Design review: an antibody Fv against an excisionase-family DNA-binding domain

The target is a DNA-binding domain protein of the excisionase family from Desulfurispirillum indicum, possibly one domain of a longer chain: MQDKLLPSECHVASSDKGMPDQLIGVNQIAEMLSISKDFVRKLDRTGEMPKSLKLGRRRLWKESEIEEWIARKLESRK
The binder is an antibody Fv with a heavy chain (HC) and a light chain (LC), each numbered sequentially from its first residue, and it starts as: VH: QVHLVQSGSELKKPGASVKVSCKASGYSIADYDIKWVRQAPGQGLEWMGWISAKAGYPAYAQGFTGRFVFSLDTSVDTAFLEISSLKTEDTGIYYCATSQSPPTYVFTINLADMDVWGRGTLVTVSS VL: QSVLTQPPSASGTPGQSVNISCSGSSSNIEHADVYWYQQLPGTAPKLLIYRNNERPSGVPDRFSGSKSDTSASLAISGLRSEDEADYYCATTDFDTMSGLFGGGTKLTVL

Computed backbone of the complex, before any changes:
Amino acid sequence: MQDKLLPSECHVASSDKGMPDQLIGVNQIAEMLSISKDFVRKLDRTGEMPKSLKLGRRRLWKESEIEEWIARKLESRK
Amino acid sequence: QVHLVQSGSELKKPGASVKVSCKASGYSIADYDIKWVRQAPGQGLEWMGWISAKAGYPAYAQGFTGRFVFSLDTSVDTAFLEISSLKTEDTGIYYCATSQSPPTYVFTINLADMDVWGRGTLVTVSS
Amino acid sequence: QSVLTQPPSASGTPGQSVNISCSGSSSNIEHADVYWYQQLPGTAPKLLIYRNNERPSGVPDRFSGSKSDTSASLAISGLRSEDEADYYCATTDFDTMSGLFGGGTKLTVL
Repeated sequence: MQDKLLPSECHVASSDKGMPDQLIGVNQIAEMLSISKDFVRKLDRTGEMPKSLKLGRRRLWKESEIEEWIARKLESRK
Repeated sequence: QVHLVQSGSELKKPGASVKVSCKASGYSIADYDIKWVRQAPGQGLEWMGWISAKAGYPAYAQGFTGRFVFSLDTSVDTAFLEISSLKTEDTGIYYCATSQSPPTYVFTINLADMDVWGRGTLVTVSS
Repeated sequence: QSVLTQPPSASGTPGQSVNISCSGSSSNIEHADVYWYQQLPGTAPKLLIYRNNERPSGVPDRFSGSKSDTSASLAISGLRSEDEADYYCATTDFDTMSGLFGGGTKLTVL
């Protein structure tokens, strides 16, 4: 039961391979999708993307949420 | 360098099945996305779909969602295309293709980037 | 459905320039990167241009790509007889999440 016998958080850091919760910006999403930055901004404005976070003037997304969104788009074509 | 070696020509009757192989050499297929492209005789290129070892599932273009199955065997670095219930209109050359470099991100959608091609497998479906 | 339209043929004389167009839409060429493939008779396609205007190693600089709005163009200057081939544009269609090829252009060098 106790968390000291279940070091999941420590194991998770090493076992999840490239911890997916980095914050990424418009440039990275454009690279991931092979599309223009302006189109990424359009998808954000129309609500077609996961919600962004604002940090100052920058618009950022969790990499894991973008990856999950891409996976769902690929699956929805079935 | 990634090299893709495809299996030899196939002659089949309608209703049969065929399995085309595409072996990657020089690298592990686990790092790459394999695209499949068809070319019917005298016709242009058709994008059929792709399979990602990292994502673990195939995706198919419209028109290829039924009788066509992509799979991977990473233990032998080989991608497969299986076509069931063959029809004469399935006659054509089937290419596998990939990019030279692995993607920067786990999920990278680079569906038209094909800088490494197999030489193609001719599948002929004839009565 | 989404379609990339190319002229079915193009021609030129040695030393001249030729352009091959590729017309798409807001769901593909307008926002997605464009690739060009050369297919010599009896061979697999070969990547000629990637990411709209970049050349892989070994592709001469007389091949160039561009795009504007929903259209892309492949330019071939200093045309040579070995350029006789089929040329295909390709891109991603974001509405269908699929790759697309144009119908191809047969280039003849007269």
Both the structures and the verdicts on binding below are computed predictions of interface quality, and no experiment stands behind them.

The first round combines HC Y105S / HC F107G / LC T96V. The two heavy-chain positions sit in CDR-H3 and the third in CDR-L3. The starting design has no reliably modelled placement on the target, so the old contacts of Tyr105, Phe107 and Thr96 cannot be stated. For this variant, predicted affinity relative to the incumbent falls, and the starting design stays. The new side chains have no reliable placement either. Losing two aromatic rings at once may contribute, but no contacts are available to confirm it.

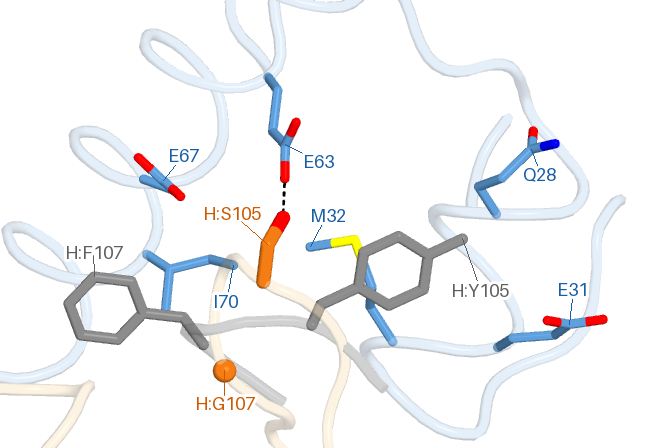
HC Y105S and F107G in close-up, old side chains gray, new ones orange and target residues blue, including Gln28, Met32, Glu63 and Ile70. Throughout, dashed lines are the polar contacts of just the one model drawn; the discussion ignores those that don't recur across predictions.

Next comes HC W50F / HC Y105P, again on the starting design. Trp50 is in CDR-H2 and Tyr105 in CDR-H3, and the contacts of both are still unknown. After these mutations, the binder is predicted to hold the target more loosely than the incumbent does, so neither is kept. Phe50 and Pro105 are not confidently placed, and the model offers no contact-level explanation.

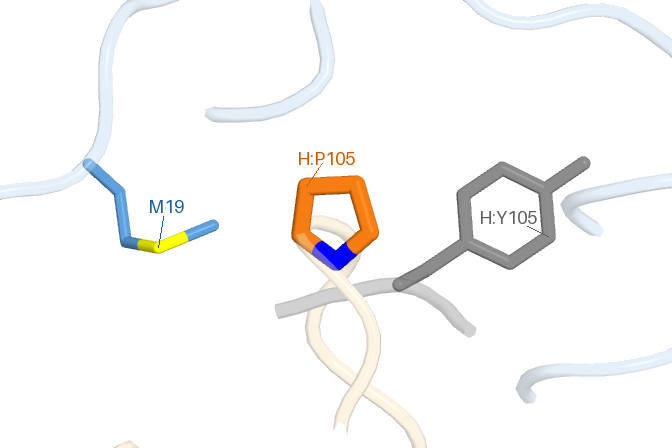
HC Y105P in close-up, with the old binder laid onto the new pose and target Met19 drawn.

The third round tries HC I109L / LC S98D, one mutation in CDR-H3 and one in CDR-L3, with the old contacts of Ile109 and Ser98 still undefined. Here's the takeaway: predicted binding improves, and the pair becomes the incumbent. A confident interface now appears. Leu109 shares a backbone-to-backbone hydrogen bond with target Met32 and packs against Leu33 and Ile70, while Asp98 forms a salt bridge with Arg77. The new charge pairing probably helps, though the round cannot separate the two mutations.

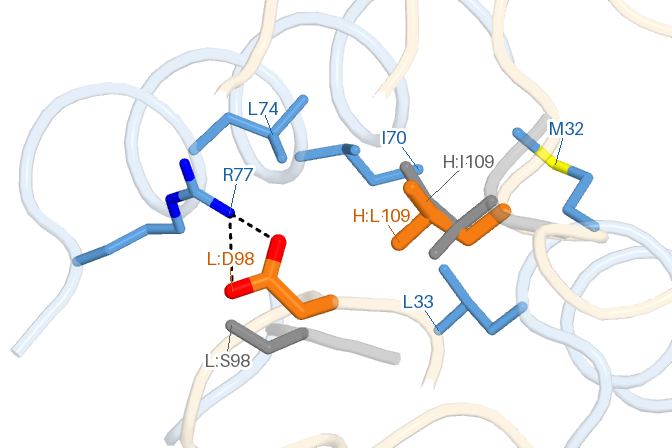
HC I109L and LC S98D in close-up, with target Met32, Leu33, Ile70, Leu74 and Arg77.

LC M97F / LC D98T then changes two neighbors in CDR-L3. In the incumbent, Met97 packs on target Lys73, Leu74 and Arg77, and Asp98 holds the salt bridge to Arg77. LC M97F / LC D98T vs. the incumbent, on predicted binding: advantage to the incumbent, which stays. The modelled placement is no longer reliable, so the contacts of Phe97 and Thr98 are unknown. Thr carries no charge to pair with Arg77, which is a likely part of the loss.

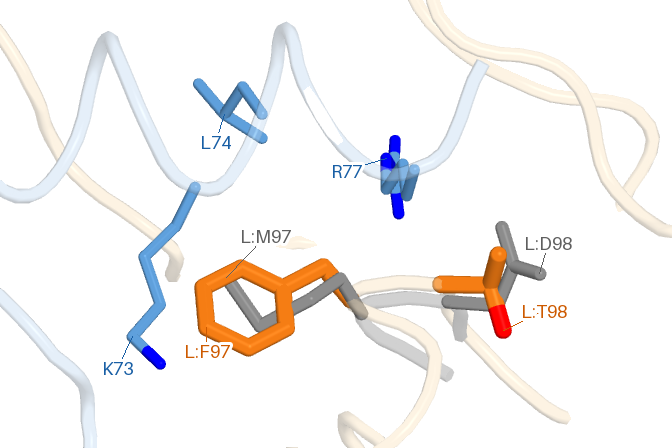
LC M97F and D98T in close-up, with target Lys73, Leu74 and Arg77.

The following round pairs HC F107Y with LC F94L. Phe107, in CDR-H3, packs on target Glu67, Ile70, Ala71 and Leu74. Phe94, in CDR-L3, packs on Leu33, Phe39, Leu43 and Lys73. HC F107Y / LC F94L — predicted call: worse, and neither is carried forward. Tyr107 keeps all its neighbors, but Leu94 touches only Ile35 and Phe39, and LC Met97 loses Lys73. The smaller, non-aromatic Leu probably covers less of the surface.

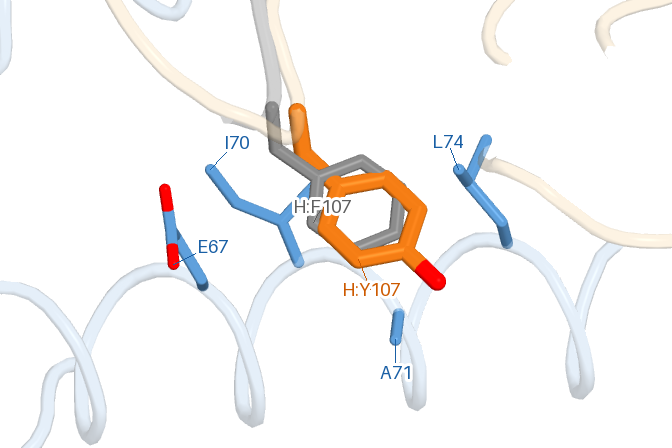
HC F107Y in close-up, with target Glu67, Ile70, Ala71 and Leu74.

HC F107Y returns, now with LC H31L / LC D33S in CDR-L1. Phe107 has the same contacts as before. His31 shares a backbone-to-backbone hydrogen bond with target Ser36 and packs on Phe39, and Asp33 makes a backbone-to-backbone hydrogen bond with Ser34. For this variant, affinity is predicted to be far lower than the incumbent's, and all three mutations are dropped. The confident pose disappears, so the contacts show the size of the loss but not which mutation causes it.

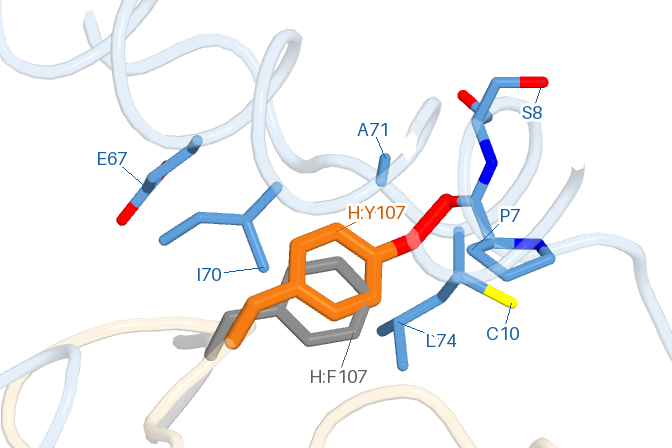
HC F107Y in close-up, with target Pro7, Cys10, Glu67, Ile70, Ala71 and Leu74 among the residues drawn.

HC Y105R / HC L109I / LC A32G follows. Tyr105 packs on target Gln28, Met32 and Glu63; Leu109 has the Met32 hydrogen bond and its packing on Leu33 and Ile70; Ala32, in CDR-L1, only grazes Ser34 and Ile35. After these mutations, the binder is expected to hold the target more loosely than the incumbent does, and the incumbent stays. Yet Arg105 gains a salt bridge with Glu63, and Ile109 keeps its contacts and adds a backbone hydrogen bond to Ser34. Gly32 keeps only slight contact with Ser34. The contacts do not explain this result.

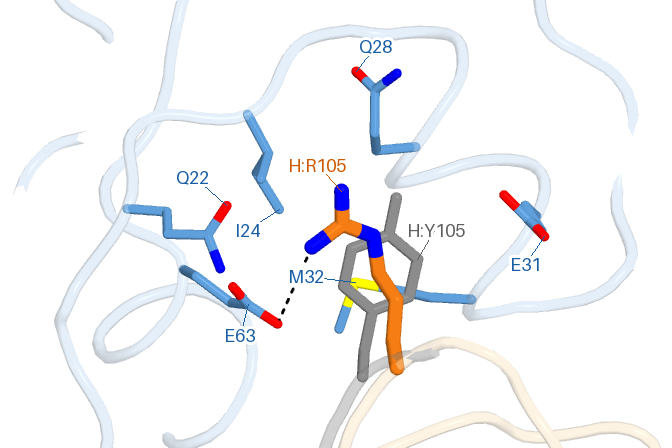
HC Y105R in close-up, with target Gln28, Glu31, Met32 and Glu63 among the residues drawn.

HC T108W / HC N110D stays within CDR-H3. Thr108 packs on target Met32, and Asn110 hydrogen-bonds to Ser34. Here's the takeaway: binding is predicted to deteriorate, and neither mutation is kept. Trp108 makes only marginal contact with Glu31 and Met32, while Asp110 keeps the Ser34 hydrogen bond and packs there too. The large Trp may fit poorly in the space Thr occupied.

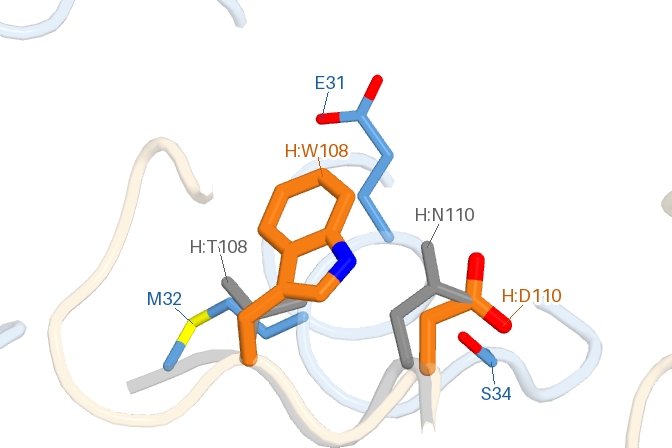
HC T108W and N110D in close-up, with target Glu31, Met32 and Ser34.

LC H31N / LC T92N comes next. His31 has its backbone link to target Ser36 and its packing on Phe39, while Thr92, in CDR-L3, has no lasting contact. LC H31N / LC T92N vs. the incumbent, on predicted binding: advantage to the variant, which becomes the incumbent. Asn31 keeps both contacts, Asn92 lightly touches Leu33 and Ser34, and HC Leu109 gains a backbone hydrogen bond to Ser34. Asn92's polar side chain may suit this stretch, but the two mutations are not separated.

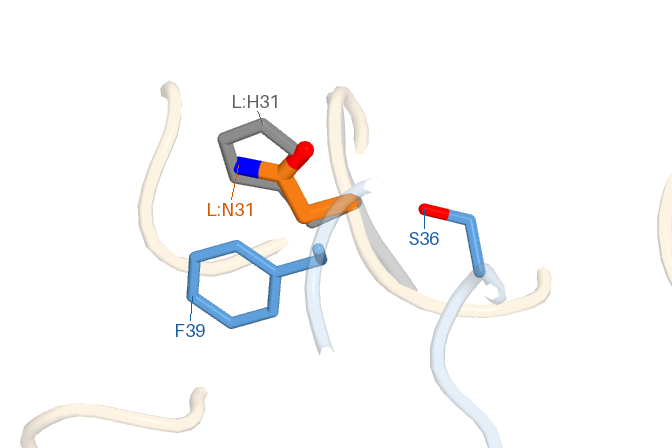
LC H31N in close-up, with target Ser36 and Phe39.

LC N31A / LC A32Y changes adjacent CDR-L1 residues. Asn31 has the Ser36 and Phe39 contacts, and Ala32 grazes Ser34 and Ile35. LC N31A / LC A32Y — predicted call: far worse, and the incumbent stays. Ala31 keeps both contacts and Tyr32 packs more fully on Ser34 and Ile35, but the whole pose shifts. HC Tyr57 loses Leu74, HC Tyr60 its backbone hydrogen bond to Arg77, and HC Tyr105 its packing on Glu63. Tyr's bulk beside the target is a plausible cause.

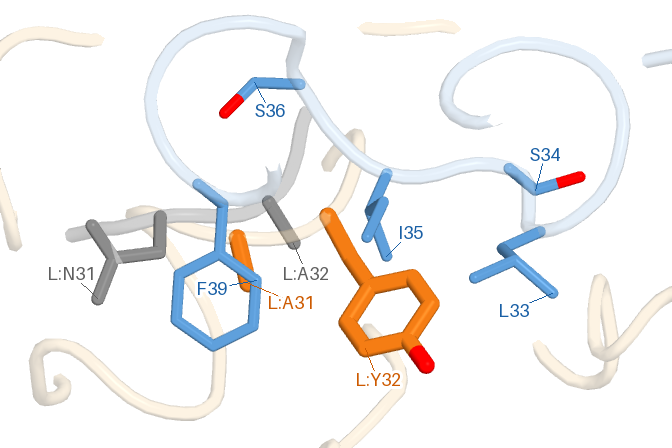
LC N31A and A32Y in close-up, with target Leu33, Ser34, Ile35, Ser36 and Phe39.

HC V106K / LC N31K places a lysine in each chain. Val106, in CDR-H3, packs on target Glu67 and gives it a backbone hydrogen bond; Asn31 has its Ser36 and Phe39 contacts. With both lysines, predicted affinity is much decreased relative to the incumbent, and neither is carried forward. No dependable pose remains. Lys106 could in principle pair with Glu67, so charge alone does not account for the loss.

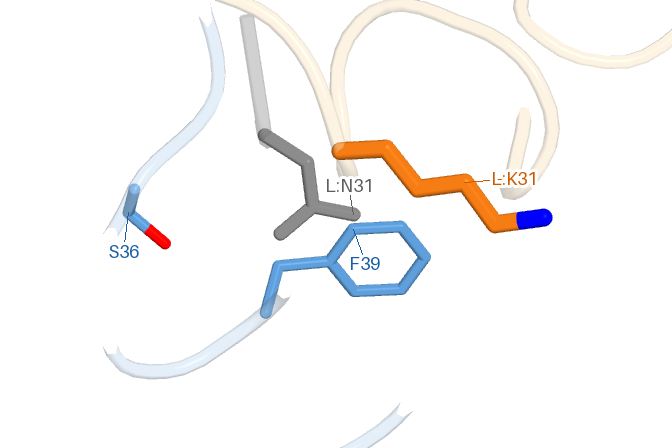
LC N31K in close-up, with target Ser36 and Phe39.

HC Y105F / HC V106I is a conservative pair. Tyr105 packs on target Met32 and Glu63, and Val106 has its Glu67 contacts. For this variant, predicted affinity stays about level with the incumbent's, which is retained. Phe105 keeps both neighbors and adds Gln28, and Ile106 touches Glu67 just as Val did. The Tyr hydroxyl is probably not essential here.

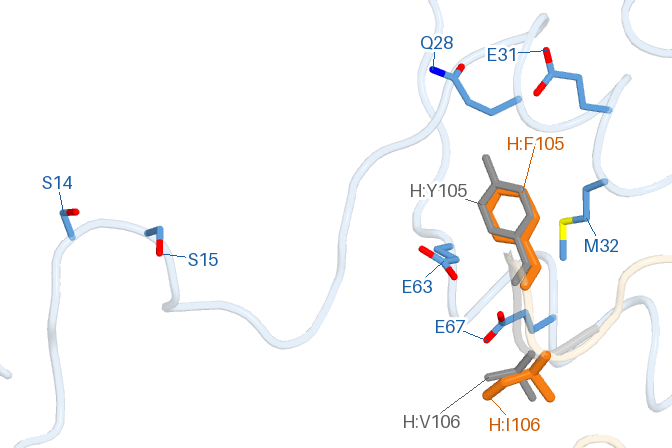
HC Y105F and V106I in close-up, with target Gln28, Met32, Glu63 and Glu67 among the residues drawn.

HC V106P / HC A112F / LC D33N spans both chains. Val106 has its Glu67 contacts, Ala112 in CDR-H3 has no steady contact, and Asp33 packs on target Ser34 and shares a backbone-to-backbone hydrogen bond with it. After these mutations, the binder is predicted to hold the target more tightly than the incumbent does, and all three are carried forward. Pro106 keeps only faint contact with Glu63 and Glu67, and Phe112 stays clear of the target. Asn33 keeps its old contacts and adds a side-chain hydrogen bond to Ser34, which may help, though the credit cannot be assigned.

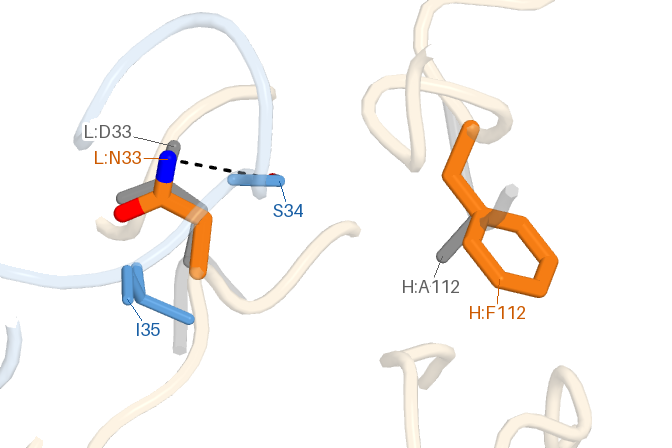
LC D33N and HC A112F in close-up, with target Ser34 and Ile35.

LC E30Q / LC F94L is next. Glu30, in CDR-L1, has no steady contact, while Phe94 packs on target Leu33, Phe39, Leu43, Trp69 and Lys73. Here's the takeaway: predicted binding deteriorates badly, and the incumbent stays. Gln30 still touches nothing steadily. Leu94 reaches only Ile35 and Phe39, although LC Thr96 gains a backbone hydrogen bond to Arg77. The lost aromatic packing is a likely contributor.

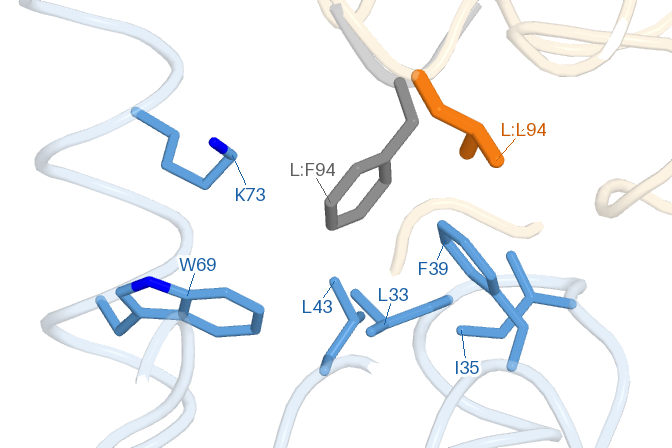
LC F94L in close-up, with target Leu33, Ile35, Phe39, Leu43, Trp69 and Lys73.

HC P103V / HC N110Q returns to CDR-H3. Pro103 has no steady contact, and Asn110 now only brushes target Glu31, Met32 and Ser34. HC P103V / HC N110Q vs. the incumbent, on predicted binding: advantage to the variant, which takes over. Val103 remains away from the target. Gln110 packs on Glu31 and Met32, and its side chain hydrogen-bonds to the Glu31 backbone; its extra length over Asn probably helps. Elsewhere, HC Phe107 regains Leu74 and LC Asn92 hydrogen-bonds to the Leu33 backbone, while HC Thr108 loses its hydrogen bond to Met32.

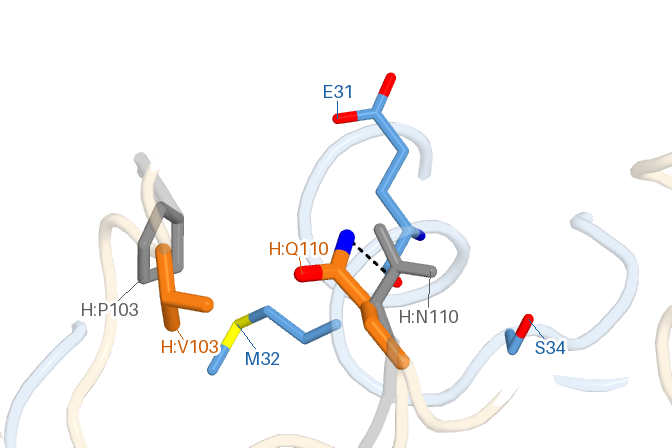
HC N110Q and P103V in close-up, with target Glu31, Met32 and Ser34.

HC G56S / LC F94L pairs a CDR-H2 position that has no steady contact with Phe94, which still packs on target Leu33, Phe39, Leu43, Trp69 and Lys73. HC G56S / LC F94L — predicted call: worse, and the incumbent stays. Ser56 also makes no steady contact, and Leu94 again keeps only Phe39 and adds Ile35. HC Gln110 loses its packing on Met32, and LC Asn92 its hydrogen bond to Leu33. The smaller side chain at 94 is again the likelier weakness.

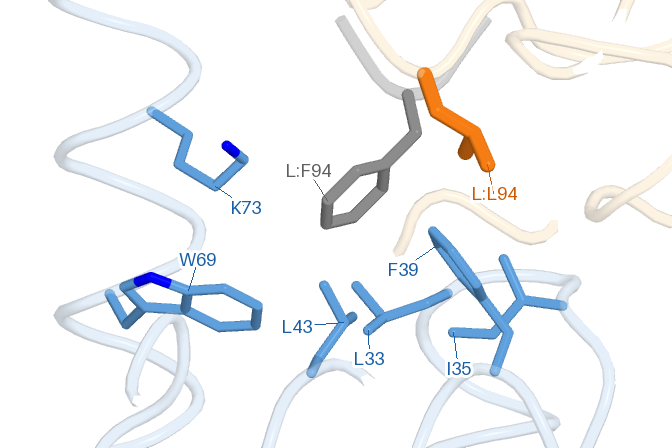
LC F94L in close-up, with target Leu33, Ile35, Phe39, Leu43, Trp69 and Lys73.

The overall best is therefore the design carrying HC P103V / V106P / I109L / N110Q / A112F and LC H31N / D33N / T92N / S98D, predicted to bind far better than the start: VH: QVHLVQSGSELKKPGASVKVSCKASGYSIADYDIKWVRQAPGQGLEWMGWISAKAGYPAYAQGFTGRFVFSLDTSVDTAFLEISSLKTEDTGIYYCATSQSPVTYPFTLQLFDMDVWGRGTLVTVSS VL: QSVLTQPPSASGTPGQSVNISCSGSSSNIENANVYWYQQLPGTAPKLLIYRNNERPSGVPDRFSGSKSDTSASLAISGLRSEDEADYYCATNDFDTMDGLFGGGTKLTVL

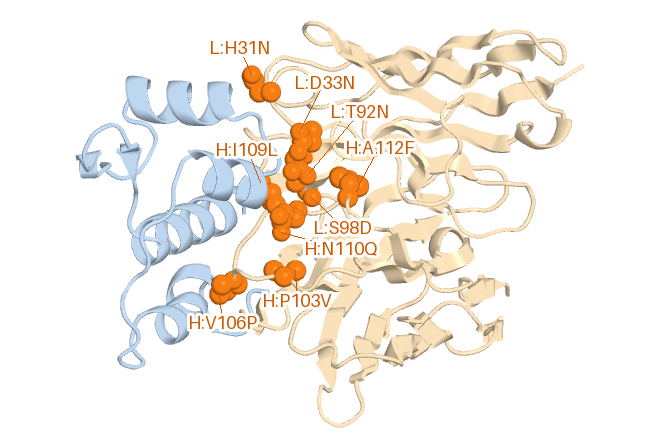
The whole final complex, target pale blue and binder pale orange, with side chains that differ from the start as orange spheres.

What this target wants, as far as the predictions go, is a binder that covers its greasy helix faces and satisfies the polar loop and charged residues around them. The clearest position is LC 94, where they favor Phe against Leu33, Phe39, Leu43, Trp69 and Lys73; Leu narrows that contact in every round that tries it, always with a companion mutation. At HC 107 they favor Phe against Ile70, Ala71 and Leu74; Tyr and Gly appear only in losing combinations. HC 105 seems to want an aromatic near Met32 and Glu63, with Phe about equal to Tyr, while HC 109 leans toward Leu over Ile, less certainly.

For polar contacts, the predictions favor Gln at HC 110 for Glu31 and Met32, Asp at LC 98 for Arg77, and Asn at LC 31, 33 and 92 along the Leu33 to Ser36 stretch. These choices all arrived in combinations, so their separate value is unproven. At LC 32, Ala is the safest choice, since both Gly and Tyr sat in losing rounds. Avoid Lys at HC 106 and LC 31 together, and do not count on a new salt bridge alone: Arg at HC 105 gained one with Glu63 in a combination that was still predicted to be worse.